# Fitting an antibody to a charged BON domain surface

How does an antibody grip a surface whose polar groups are already comfortable in water? This site, on a BON domain-containing protein from Rhizobium, mixes charged and greasy side chains across two helices and a loop. Any charge or backbone group that a binder buries needs a partner to replace the water it loses.

Target sequence: MVHEPPITSGGLPEHTHIQKTKDALLETKVAGTLAATPDVHSLDIAVAAQSGVVHLSGSAPDQRQIDKAREVAQSVEGVERVVSRLAVGRMGQH

Starting antibody Fv: VH: QVQLQQSDAELVKPGASVKISCKASGYIFTDHLMHWAKQKPEQGLEWIGYIFPELGSSKYNEKFKGKATLTADKSSSTAYMQLNSLTSEDSAVYFCKRNSGRHWGQGTTLTVSS VL: DIQMTQSPASLSVSVGETVTITCRASENINGDLAWYQQKQGKSPQLLVYAAIFLADGVPSRFSGSGSGTQYSLKINSLQSEDFGSYYCQHSGNFPYTFGGGTRLEIK

The predicted pose of the binder on its target:
């Protein structure tokens, strides 16, 4: 064997659709809010949401912008928690 | 269980300052914004601002800049709001609220008497 | 500042009736709207966030709807514990302003 992927054995189908809709809206709201924030370079920041937990990944030019991205993401209504895996990006590409 | 315990009611004179506390328990204090709101008996609610305890950073309603100062003490899991140069217009109930909107403090009544 | 116009200011109704409370924003707030319930002498409690999602533990007789500048809170089959004050609040842009409130009273 076979590794069988986990089967989502969540509740009723309606509950599953509601959660997917909440997460998708939350991702969109957080991403849009970051993009609208003057102090944050958001093009290298990826946003994912699951059950109200927002994950930020990618890079930012400095720690100040990482910190601001966490604060801004946390301010969006419906965000339960923010998990950051952002790293400071380098000057110049490889 | 999440709890936000605010300091007791205050009776103060015009021109004084007051510092209202909001002690958090039942969650990781530094993971969430703490909002503050003002409610006068005959008027609605007003949003004052928030503080992010992890960073000590805050955002204010422009109306309350210079009036309110938001701080947080990570070691005691306590958020504070200081109100300066008090007038009768500052008499109100003040609430702290965790960002998710589900958990509010019980309110602190401030009375500024001449 | 985005202004929230909430109506009606007060409403007298009987248990079992259906109630609709509305909020209009002075600018598009893209569904960034919350509804709160406040009992006299108590702190507000969240009912609805992002215009349409019920907060945990809120009975299904409550529902939120709307988009753009027009939003509604509906209470089907009103219960005795539903009497109190209701407020909307936007989070579309700073400052996060509240509606003026709706007092829901027993007829």
């Amino acid at each position: 064997m076979v590794h069988e992927p986990p089967i989502t054995s969540g509740g009723l189908p309606e509950h599953t659709h509601i959660q997917k809709t909440k997460d998708a809206l939350l991702e969109t709201k957080v991403a849009g809010t970051l993009a609208a924030t003057p102090d944050v370079h958001s093009l290298d920041i990826a946003v994912a949401a699951q059950s109200g937990v927002v994950h930020l990944s990618g890079s930012a030019p400095d720690q100040r912008q990482i910190d601001k991205a966490r604060e801004v993401a946390q301010s969006v209504e419906g965000v339960e928690r923010v998990v950051s895996r952002l790293a400071v990006g380098r000057m110049g590409q490889h | 269980q999440v709890q936000l315990q605010q300091s007791d009611a205050e009776l103060v004179k015009p021109g004084a300052s007051v510092k209202i506390s909001c002690k958090a328990s039942g969650y990781i204090f530094t993971d969430h914004l703490m909002h503050w709101a003002k409610q006068k008996p005959e008027q609605g609610l007003e949003w004052i601002g928030y503080i992010f305890p992890e960073l000590g950073s805050s955002k204010y309603n422009e109306k309350f800049k210079g009036k309110a100062t938001l701080t947080a003490d990570k070691s005691s899991s306590t958020a504070y709001m200081q109100l300066n140069s008090l007038t009768s217009e500052d008499s109100a109930v003040y609430f702290c609220k965790r960002n998710s909107g589900r958990h509010w403090g019980q309110g602190t009544t401030l009375t500024v008497s001449s | 500042d985005i202004q929230m116009t909430q109506s009606p200011a007060s409403l007298s109704v009987s248990v079992g009736e259906t109630v609709t409370i509305t909020c209009r924003a002075s600018e598009n707030i893209n569904g960034d709207l919350a509804w709160y319930q406040q009992k006299q002498g108590k702190s507000p409690q969240l009912l609805v966030y992002a215009a349409i999602f019920l907060a945990d533990g809120v009975p299904s007789r409550f529902s939120g709807s709307g988009s753009g500048t027009q939003y509604s809170l509906k209470i089907n089959s009103l219960q005795s514990e539903d009497f109190g004050s209701y407020y909307c609040q936007h989070s579309g842009n700073f400052p996060y302003t509240f509606g003026g409130g709706t007092r829901l009273e027993i007829k």

Numbering runs sequentially along each chain. Antibody residues are marked heavy or light, and all others belong to the target. Every structure and binding effect here is computed, not measured, and may be mistaken. Each step is compared with the reference, the best design so far.

## The helical surface

Q: Step 1 is heavy L33F + light Y49L. Heavy Leu33 rests against Gln74 and Ser75, and light Tyr49 against Glu77 and Gly78. Does this hurt binding?

A: Yes, predicted binding falls sharply, and no reliable complex emerges. Phenylalanine may crowd the helix, though either swap could be responsible.

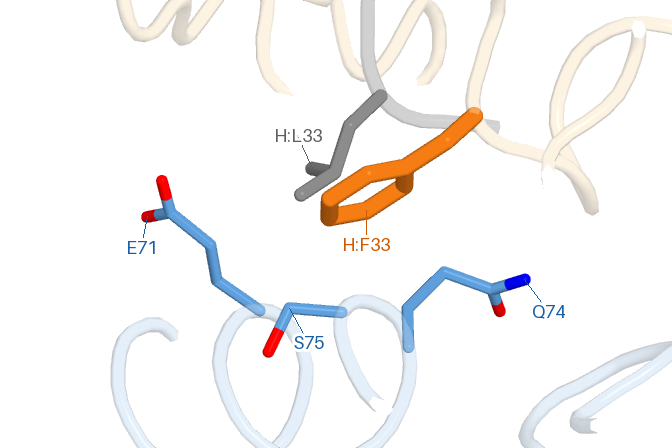
Heavy L33F beside Glu71, Gln74 and Ser75, with the old side chain gray, the new one orange and target residues blue. These views use one predicted model apiece and draw its polar contacts as dashes; the description keeps to bonds found in a majority of the models.

Q: In step 2, heavy Phe52 covers Arg70 and Glu71, while light Asp32 forms a salt bridge with Lys29. Tell me if heavy F52I + light D32E compromises binding.

A: It does, severely, in the prediction. The antibody finds no dependable placement. Branched isoleucine may cover those long side chains less well than a flat ring, or glutamate may overshoot the lysine.

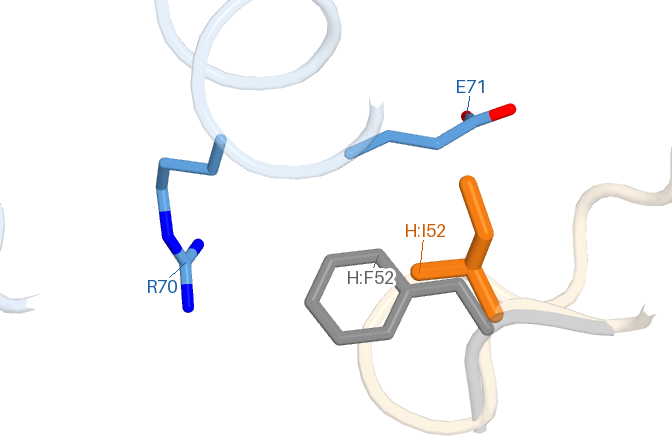
Heavy F52I near Arg70 and Glu71, overlaid on the earlier design's pose.

## The CDR3 loops and their neighbours

Q: Light Tyr96 only grazes Ser75. What verdict would you give step 3, light Y96W?

A: Favourable; predicted binding goes up, and this becomes the reference. Tryptophan itself merely brushes Ser75 and Glu77, but light Ser91 now meets Glu77 and light Phe94 meets Ser75, while light Tyr49 leaves Gly78. The larger ring may help by positioning its neighbours.

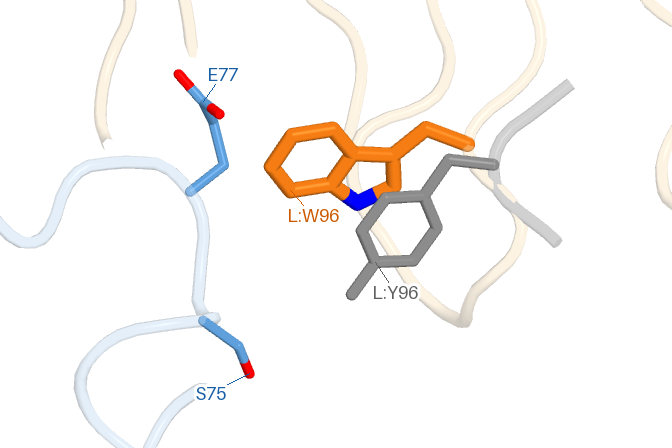
Light Y96W beside Ser75 and Glu77.

Q: Heavy Asn99 hydrogen-bonds to Gln74 and the backbone of Val79. Does step 4, heavy N99M, render the antibody less effective?

A: Yes, far less effective by prediction, with no credible docking. Methionine cannot donate a side-chain hydrogen bond, so it probably leaves polar groups on the target without a partner.

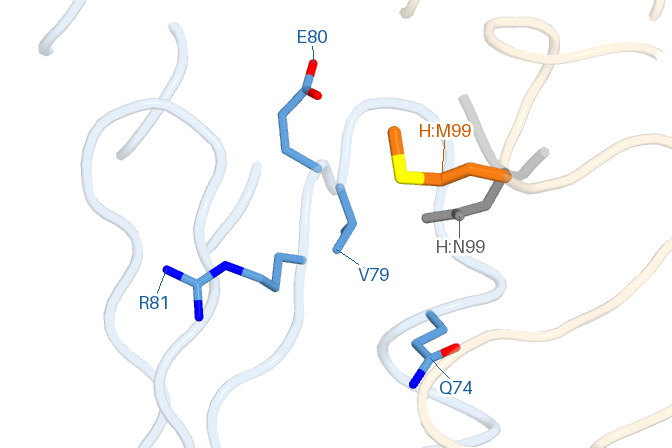
Heavy N99M among Gln74, Val79, Glu80 and Arg81.

Q: Step 5 is heavy F52L + heavy S57E. Heavy Phe52 lies over Arg70 and Glu71, and heavy Ser57 hydrogen-bonds to Glu71. Does the pair hurt binding?

A: Yes, the predicted loss is large, and the placement becomes uncertain. Putting an acid beside Glu71 plausibly trades a hydrogen bond for repulsion, but the loss of the ring could matter too.

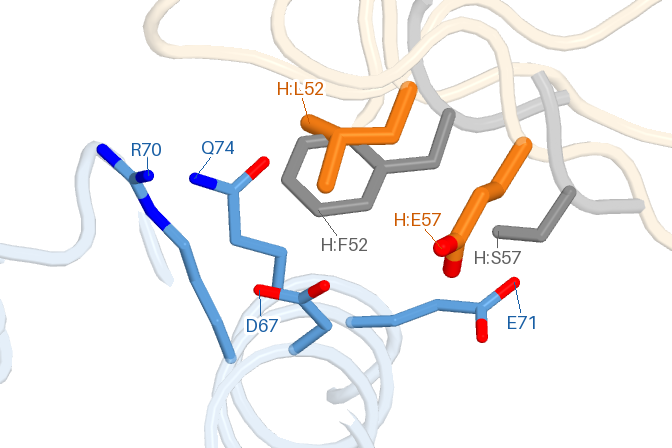
Heavy F52L + heavy S57E near Asp67, Arg70, Glu71 and Gln74.

Q: Light Gly92 has no lasting contact with the target. Tell me if step 6, light G92H, compromises binding.

A: No, predicted binding is intact but no better, so glycine stays. Histidine skims Lys29, heavy His32 settles against Glu80, and heavy Asn99 bonds to the Val76 backbone. There seems to be room here, with little reward for filling it this way.

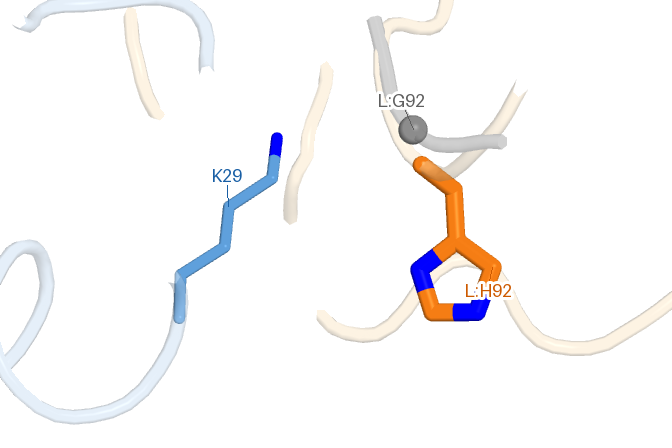
Light G92H beside Lys29.

## The helices and the Glu80 edge

Q: Heavy His32 bonds to the Glu80 backbone and touches Arg81, heavy Leu33 meets Gln74 and Ser75, and heavy Phe52 covers Arg70 and Glu71. What is your verdict on step 7, heavy H32N + heavy L33D + heavy F52R?

A: Unfavourable; predicted binding drops steeply, without a trustworthy complex. Two hydrophobic contacts become charges, which are probably costly to bury, although no single swap can be blamed.

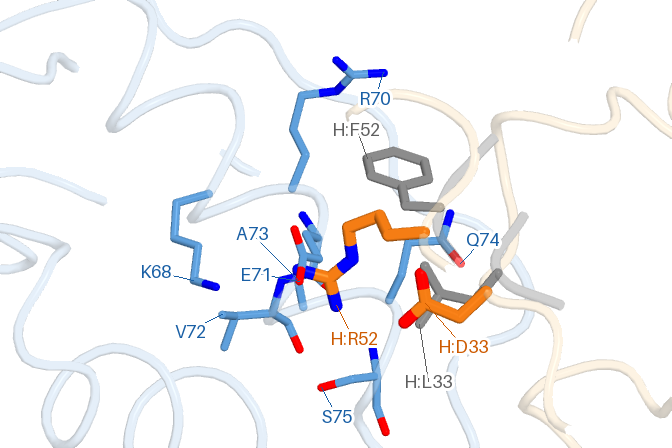
Heavy F52R + heavy L33D near Arg70, Glu71, Gln74 and Ser75, overlaid on the earlier design's pose.

Q: Step 8 is heavy S57M + light Y49K + light F53I. Heavy Ser57 bonds to Glu71, light Tyr49 bonds to Lys22, and light Phe53 spans Ile18, Thr21, Lys22 and Leu25. Is the antibody now less effective?

A: Yes, much less in the model, which cannot place it reliably. The swaps remove a hydroxyl from beside Glu71, bring a positive charge toward Lys22 and shrink a broad hydrophobic contact. Any of these might contribute.

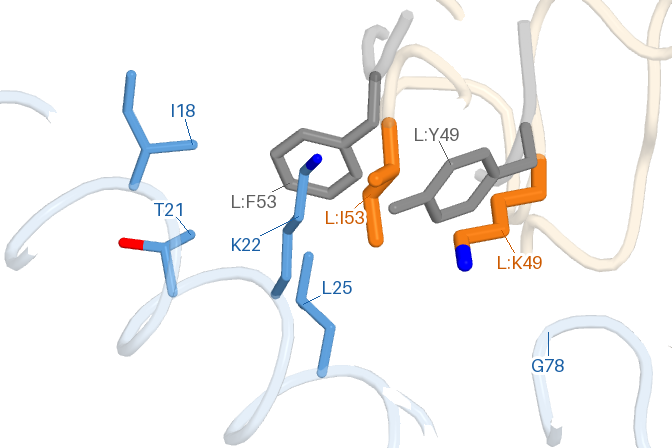
Light F53I + light Y49K near Ile18, Thr21, Lys22, Leu25 and Gly78.

Q: Heavy Arg98 forms a salt bridge with Glu80. Does step 9, heavy R98F, hurt binding?

A: Yes, predicted binding suffers greatly. Phenylalanine makes no persistent target contact. Light Ser91 and light Phe94 lose their contacts, while light Asn30, Tyr49 and Trp96 gain some. Losing the positive charge near Glu80, or forcing a ring into the base of this loop, may shift the whole fit.

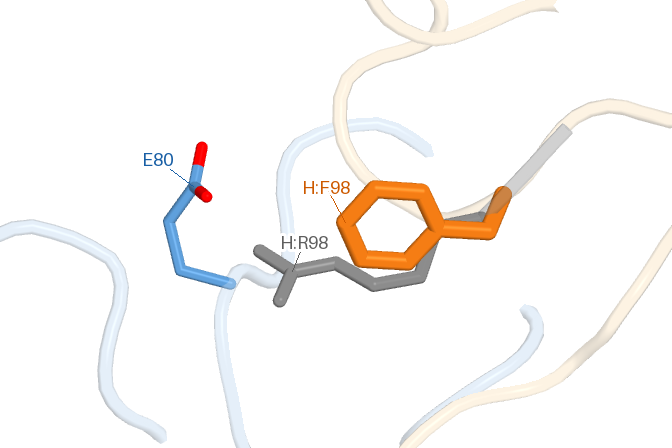
Heavy R98F near Glu80.

Q: Heavy Glu54 pairs with Arg70, and light Phe94 leans on Ser75. Tell me if step 10, heavy E54D + light F94Y, compromises binding.

A: No, computed binding holds about level, and the reference stands. The shorter acid keeps the salt bridge, and tyrosine adds a hydrogen bond to the Ser75 backbone. That bond may do little more than replace one to water.

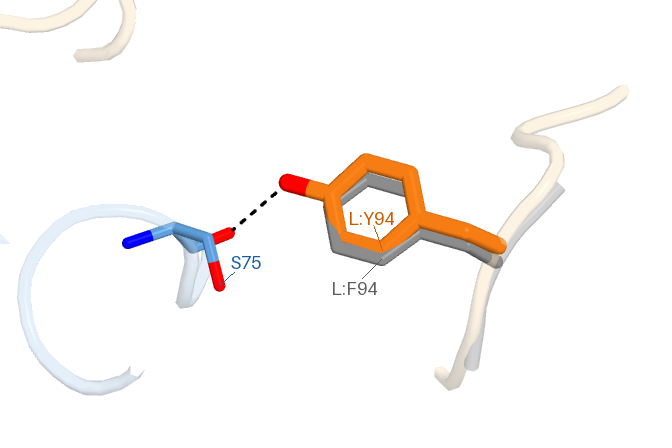
Light F94Y beside Ser75.

## Light CDR1 and Lys29

Q: Light Asp32 is salt-bridged to Lys29, and light Phe94 touches Ser75. What verdict would you give step 11, light D32W + light F94Y?

A: Favourable; predicted binding rises, and both swaps enter the reference. Tryptophan lies against Leu25 and Lys29, and tyrosine again bonds to the Ser75 backbone. Heavy Asp31, His32 and Phe52 gain contacts with Arg81, Glu80 and Gln74, respectively. Much of a lysine is hydrocarbon, so a broad ring can plausibly gain more here than an exposed charge pair.

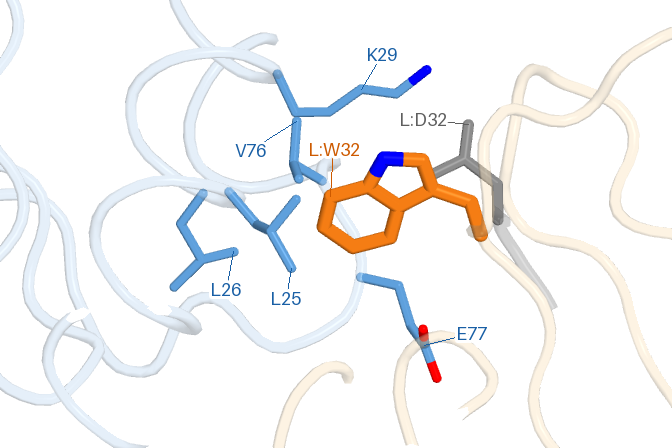
Light D32W near Leu25, Leu26, Lys29, Val76 and Glu77.

Q: Light Trp32 now covers Leu25 and Lys29. Does step 12, light W32N, make the antibody less effective?

A: Yes, far less effective, the model says. Asparagine hydrogen-bonds to Lys29, as does light Ser91, and light Tyr49 bonds to Lys22. However, the Leu25 contact disappears, light Tyr49 leaves Glu77, and heavy Ser100 leaves Gly78. The new polar bonds apparently cannot repay the lost packing.

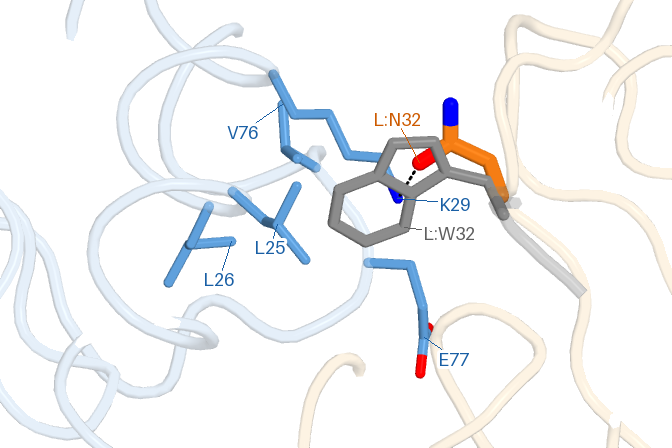
Light W32N near Leu25, Leu26, Lys29, Val76 and Glu77.

Q: Step 13, light W32D, exchanges that same ring over Leu25 and Lys29 for the original acid. Does it hurt binding?

A: Yes, by a wide predicted margin. The salt bridge returns, but the Leu25 contact goes, along with contacts to Val76, Glu77 and Gly78 from elsewhere in the antibody. Because light Tyr94 is still present, this points to tryptophan as the source of the gain in step 11.

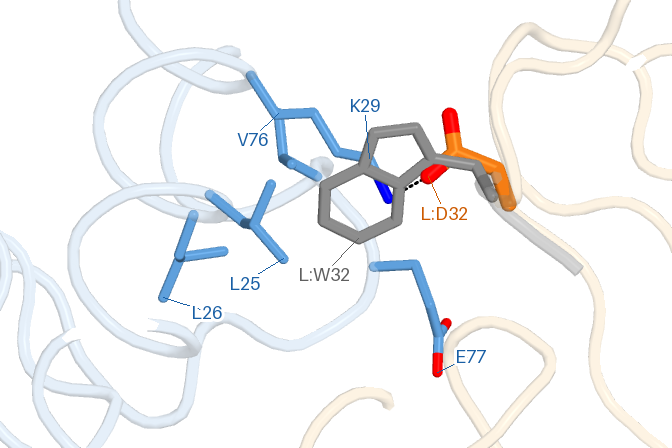
Light W32D near Leu25, Leu26, Lys29, Val76 and Glu77.

## The central loop and the rim

Q: Heavy Glu54 pairs with Arg70, and heavy Asn99 bonds to the backbone of Gln74 and Val76. Light Tyr49 touches Lys22, Glu77 and Gly78 and bonds to the Glu77 backbone. Tell me if step 14, heavy E54D + heavy N99H + light Y49S, compromises binding.

A: It doesn't; it strengthens predicted binding, and all three swaps carry forward. Aspartate keeps the salt bridge, and histidine keeps the backbone bonds while also pressing on Ser75. Serine makes no lasting contact. Light Trp32 reaches Glu77, while contacts with Thr21, Gly78 and Glu80 loosen elsewhere. Histidine's blend of polarity and bulk is a plausible explanation, but its share cannot be separated out.

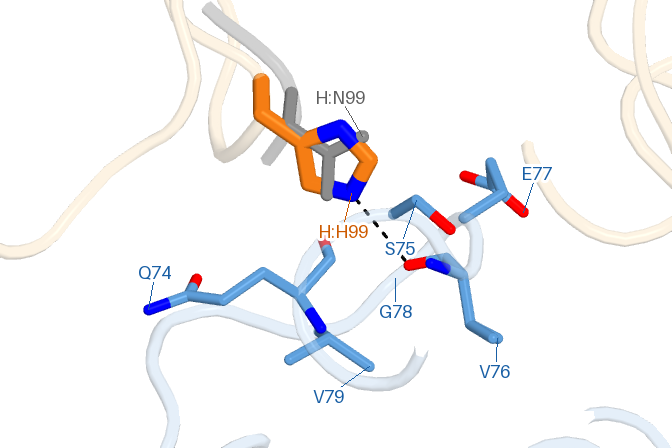
Heavy N99H beside the stretch from Gln74 to Val79.

Q: Heavy Asp54 pairs with Arg70, light Ala50 has no regular contact, and light Phe53 covers Ile18, Lys22 and Leu25. What is your verdict on step 15, heavy D54W + light A50H + light F53W?

A: Unfavourable; predicted binding goes down. Heavy Trp54 rests on Arg70 without a salt bridge, light His50 reaches Leu25, and light Trp53 exchanges Ile18 for Thr21. The added bulk may not compensate for the lost charge pair or the shifted ring.

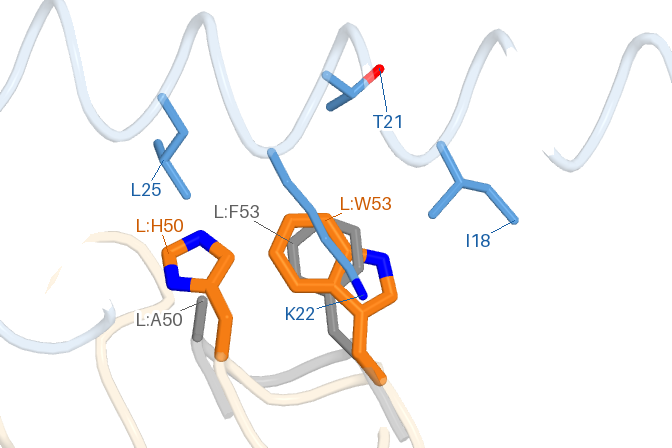
Light F53W + light A50H near Ile18, Thr21, Lys22 and Leu25.

Q: Heavy Leu55 touches Asp67, heavy Arg98 now only brushes Glu80, and light Tyr94 bonds to the Ser75 backbone. Does step 16, heavy L55A + heavy R98K + light Y94F, leave the antibody less effective?

A: No; it is predicted to be about equally effective, and the reference is kept. Alanine still meets Asp67, lysine has no steady partner, and phenylalanine touches Ser75 without the bond. Light Phe53 loses Leu25, while contacts form with Gln74, Val76 and Glu77. Heavy position 98 thus seems to need a flexible, positive side chain more than a fixed salt bridge.

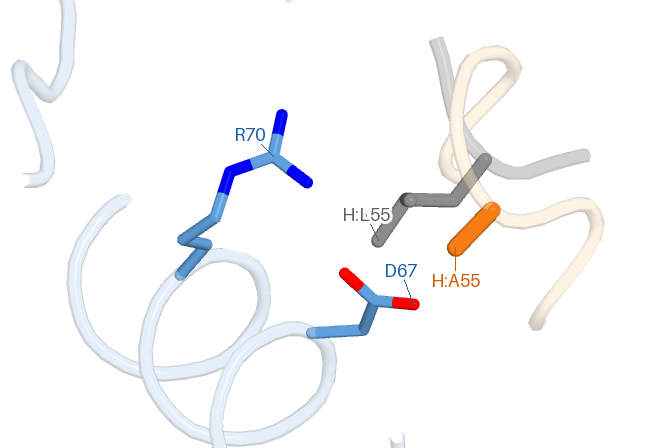
Heavy L55A near Asp67 and Arg70.

Q: Step 17 is heavy L33E + heavy Y50R + light F53L. Heavy Leu33 meets Gln74 and Ser75, heavy Tyr50 bonds to Glu71 and touches Ser75, and light Phe53 covers Ile18, Lys22 and Leu25. Does this hurt binding?

A: Yes, predicted binding collapses, and no convincing arrangement appears. Arginine might look a good partner for Glu71, but two new charges probably disrupt a closely packed patch. The smaller leucine could add to the cost.

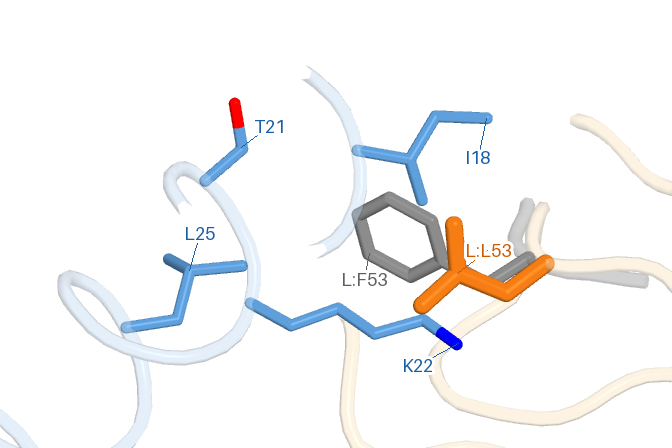
Light F53L near Ile18, Thr21, Lys22 and Leu25, overlaid on the earlier design's pose.

Q: Light Trp32 lies against Lys29 and Glu77, while light Ser49 has no sustained contact. Tell me if step 18, light W32N + light S49Y, compromises binding.

A: Yes, predicted binding is weaker, so the reference holds. Asparagine bonds to Lys29, tyrosine bonds to Lys22, and heavy His99 adds packing against Gln74. Yet position 32 of the light chain loses Glu77, and light Gly92 loses its backbone bond to Lys29. As in step 12, hydrogen bonds seem a poor substitute for the ring.

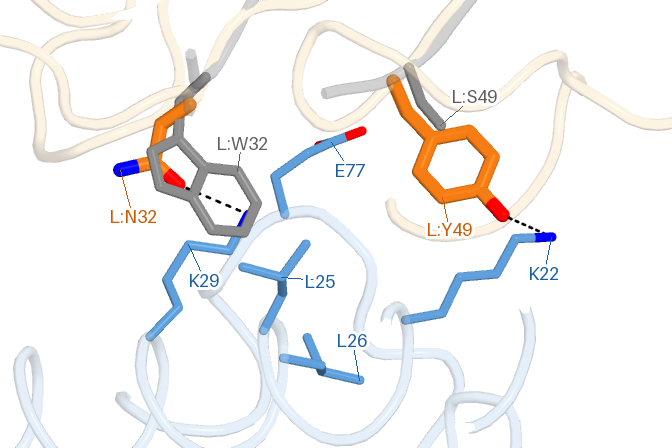
Light W32N + light S49Y near Lys22, Leu25, Leu26, Lys29 and Glu77.

## What this target wants

The best design comes from step 14 and carries heavy E54D + heavy N99H + light D32W + light Y49S + light F94Y + light Y96W. It is predicted to bind far better than the start, with a confidently modelled interface.

Its sequence: VH: QVQLQQSDAELVKPGASVKISCKASGYIFTDHLMHWAKQKPEQGLEWIGYIFPDLGSSKYNEKFKGKATLTADKSSSTAYMQLNSLTSEDSAVYFCKRHSGRHWGQGTTLTVSS VL: DIQMTQSPASLSVSVGETVTITCRASENINGWLAWYQQKQGKSPQLLVSAAIFLADGVPSRFSGSGSGTQYSLKINSLQSEDFGSYYCQHSGNYPWTFGGGTRLEIK

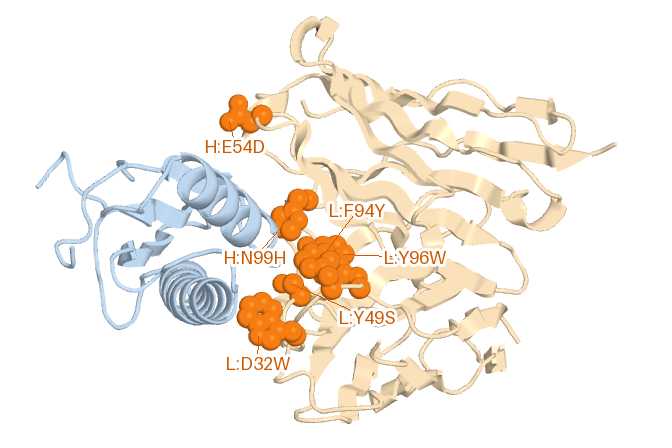
The final complex, with the target pale blue, the antibody pale orange and side chains that differ from the start as orange spheres.

The predictions favour tryptophan at light 32, against Lys29 and Glu77, and at light 96, where it seems to support neighbouring contacts. At heavy 99 they favour a hydrogen-bonding side chain, such as histidine, facing the backbone of Gln74 and Val76. Heavy 98 does best with a positive residue, and either acid at heavy 54 pairs with Arg70.

They also favour keeping heavy Leu33, Tyr50, Phe52 and Ser57 along the Glu71 helix, and light Phe53 on the Ile18 helix, although these were only changed in combinations. Heavy 55 and light 49, 92 and 94 appear more forgiving.

The predictions argue against new charges in the packed helical patch, nonpolar replacements at heavy 98 or 99, and trading the tryptophan over Lys29 for a small polar residue, even one that offers a salt bridge.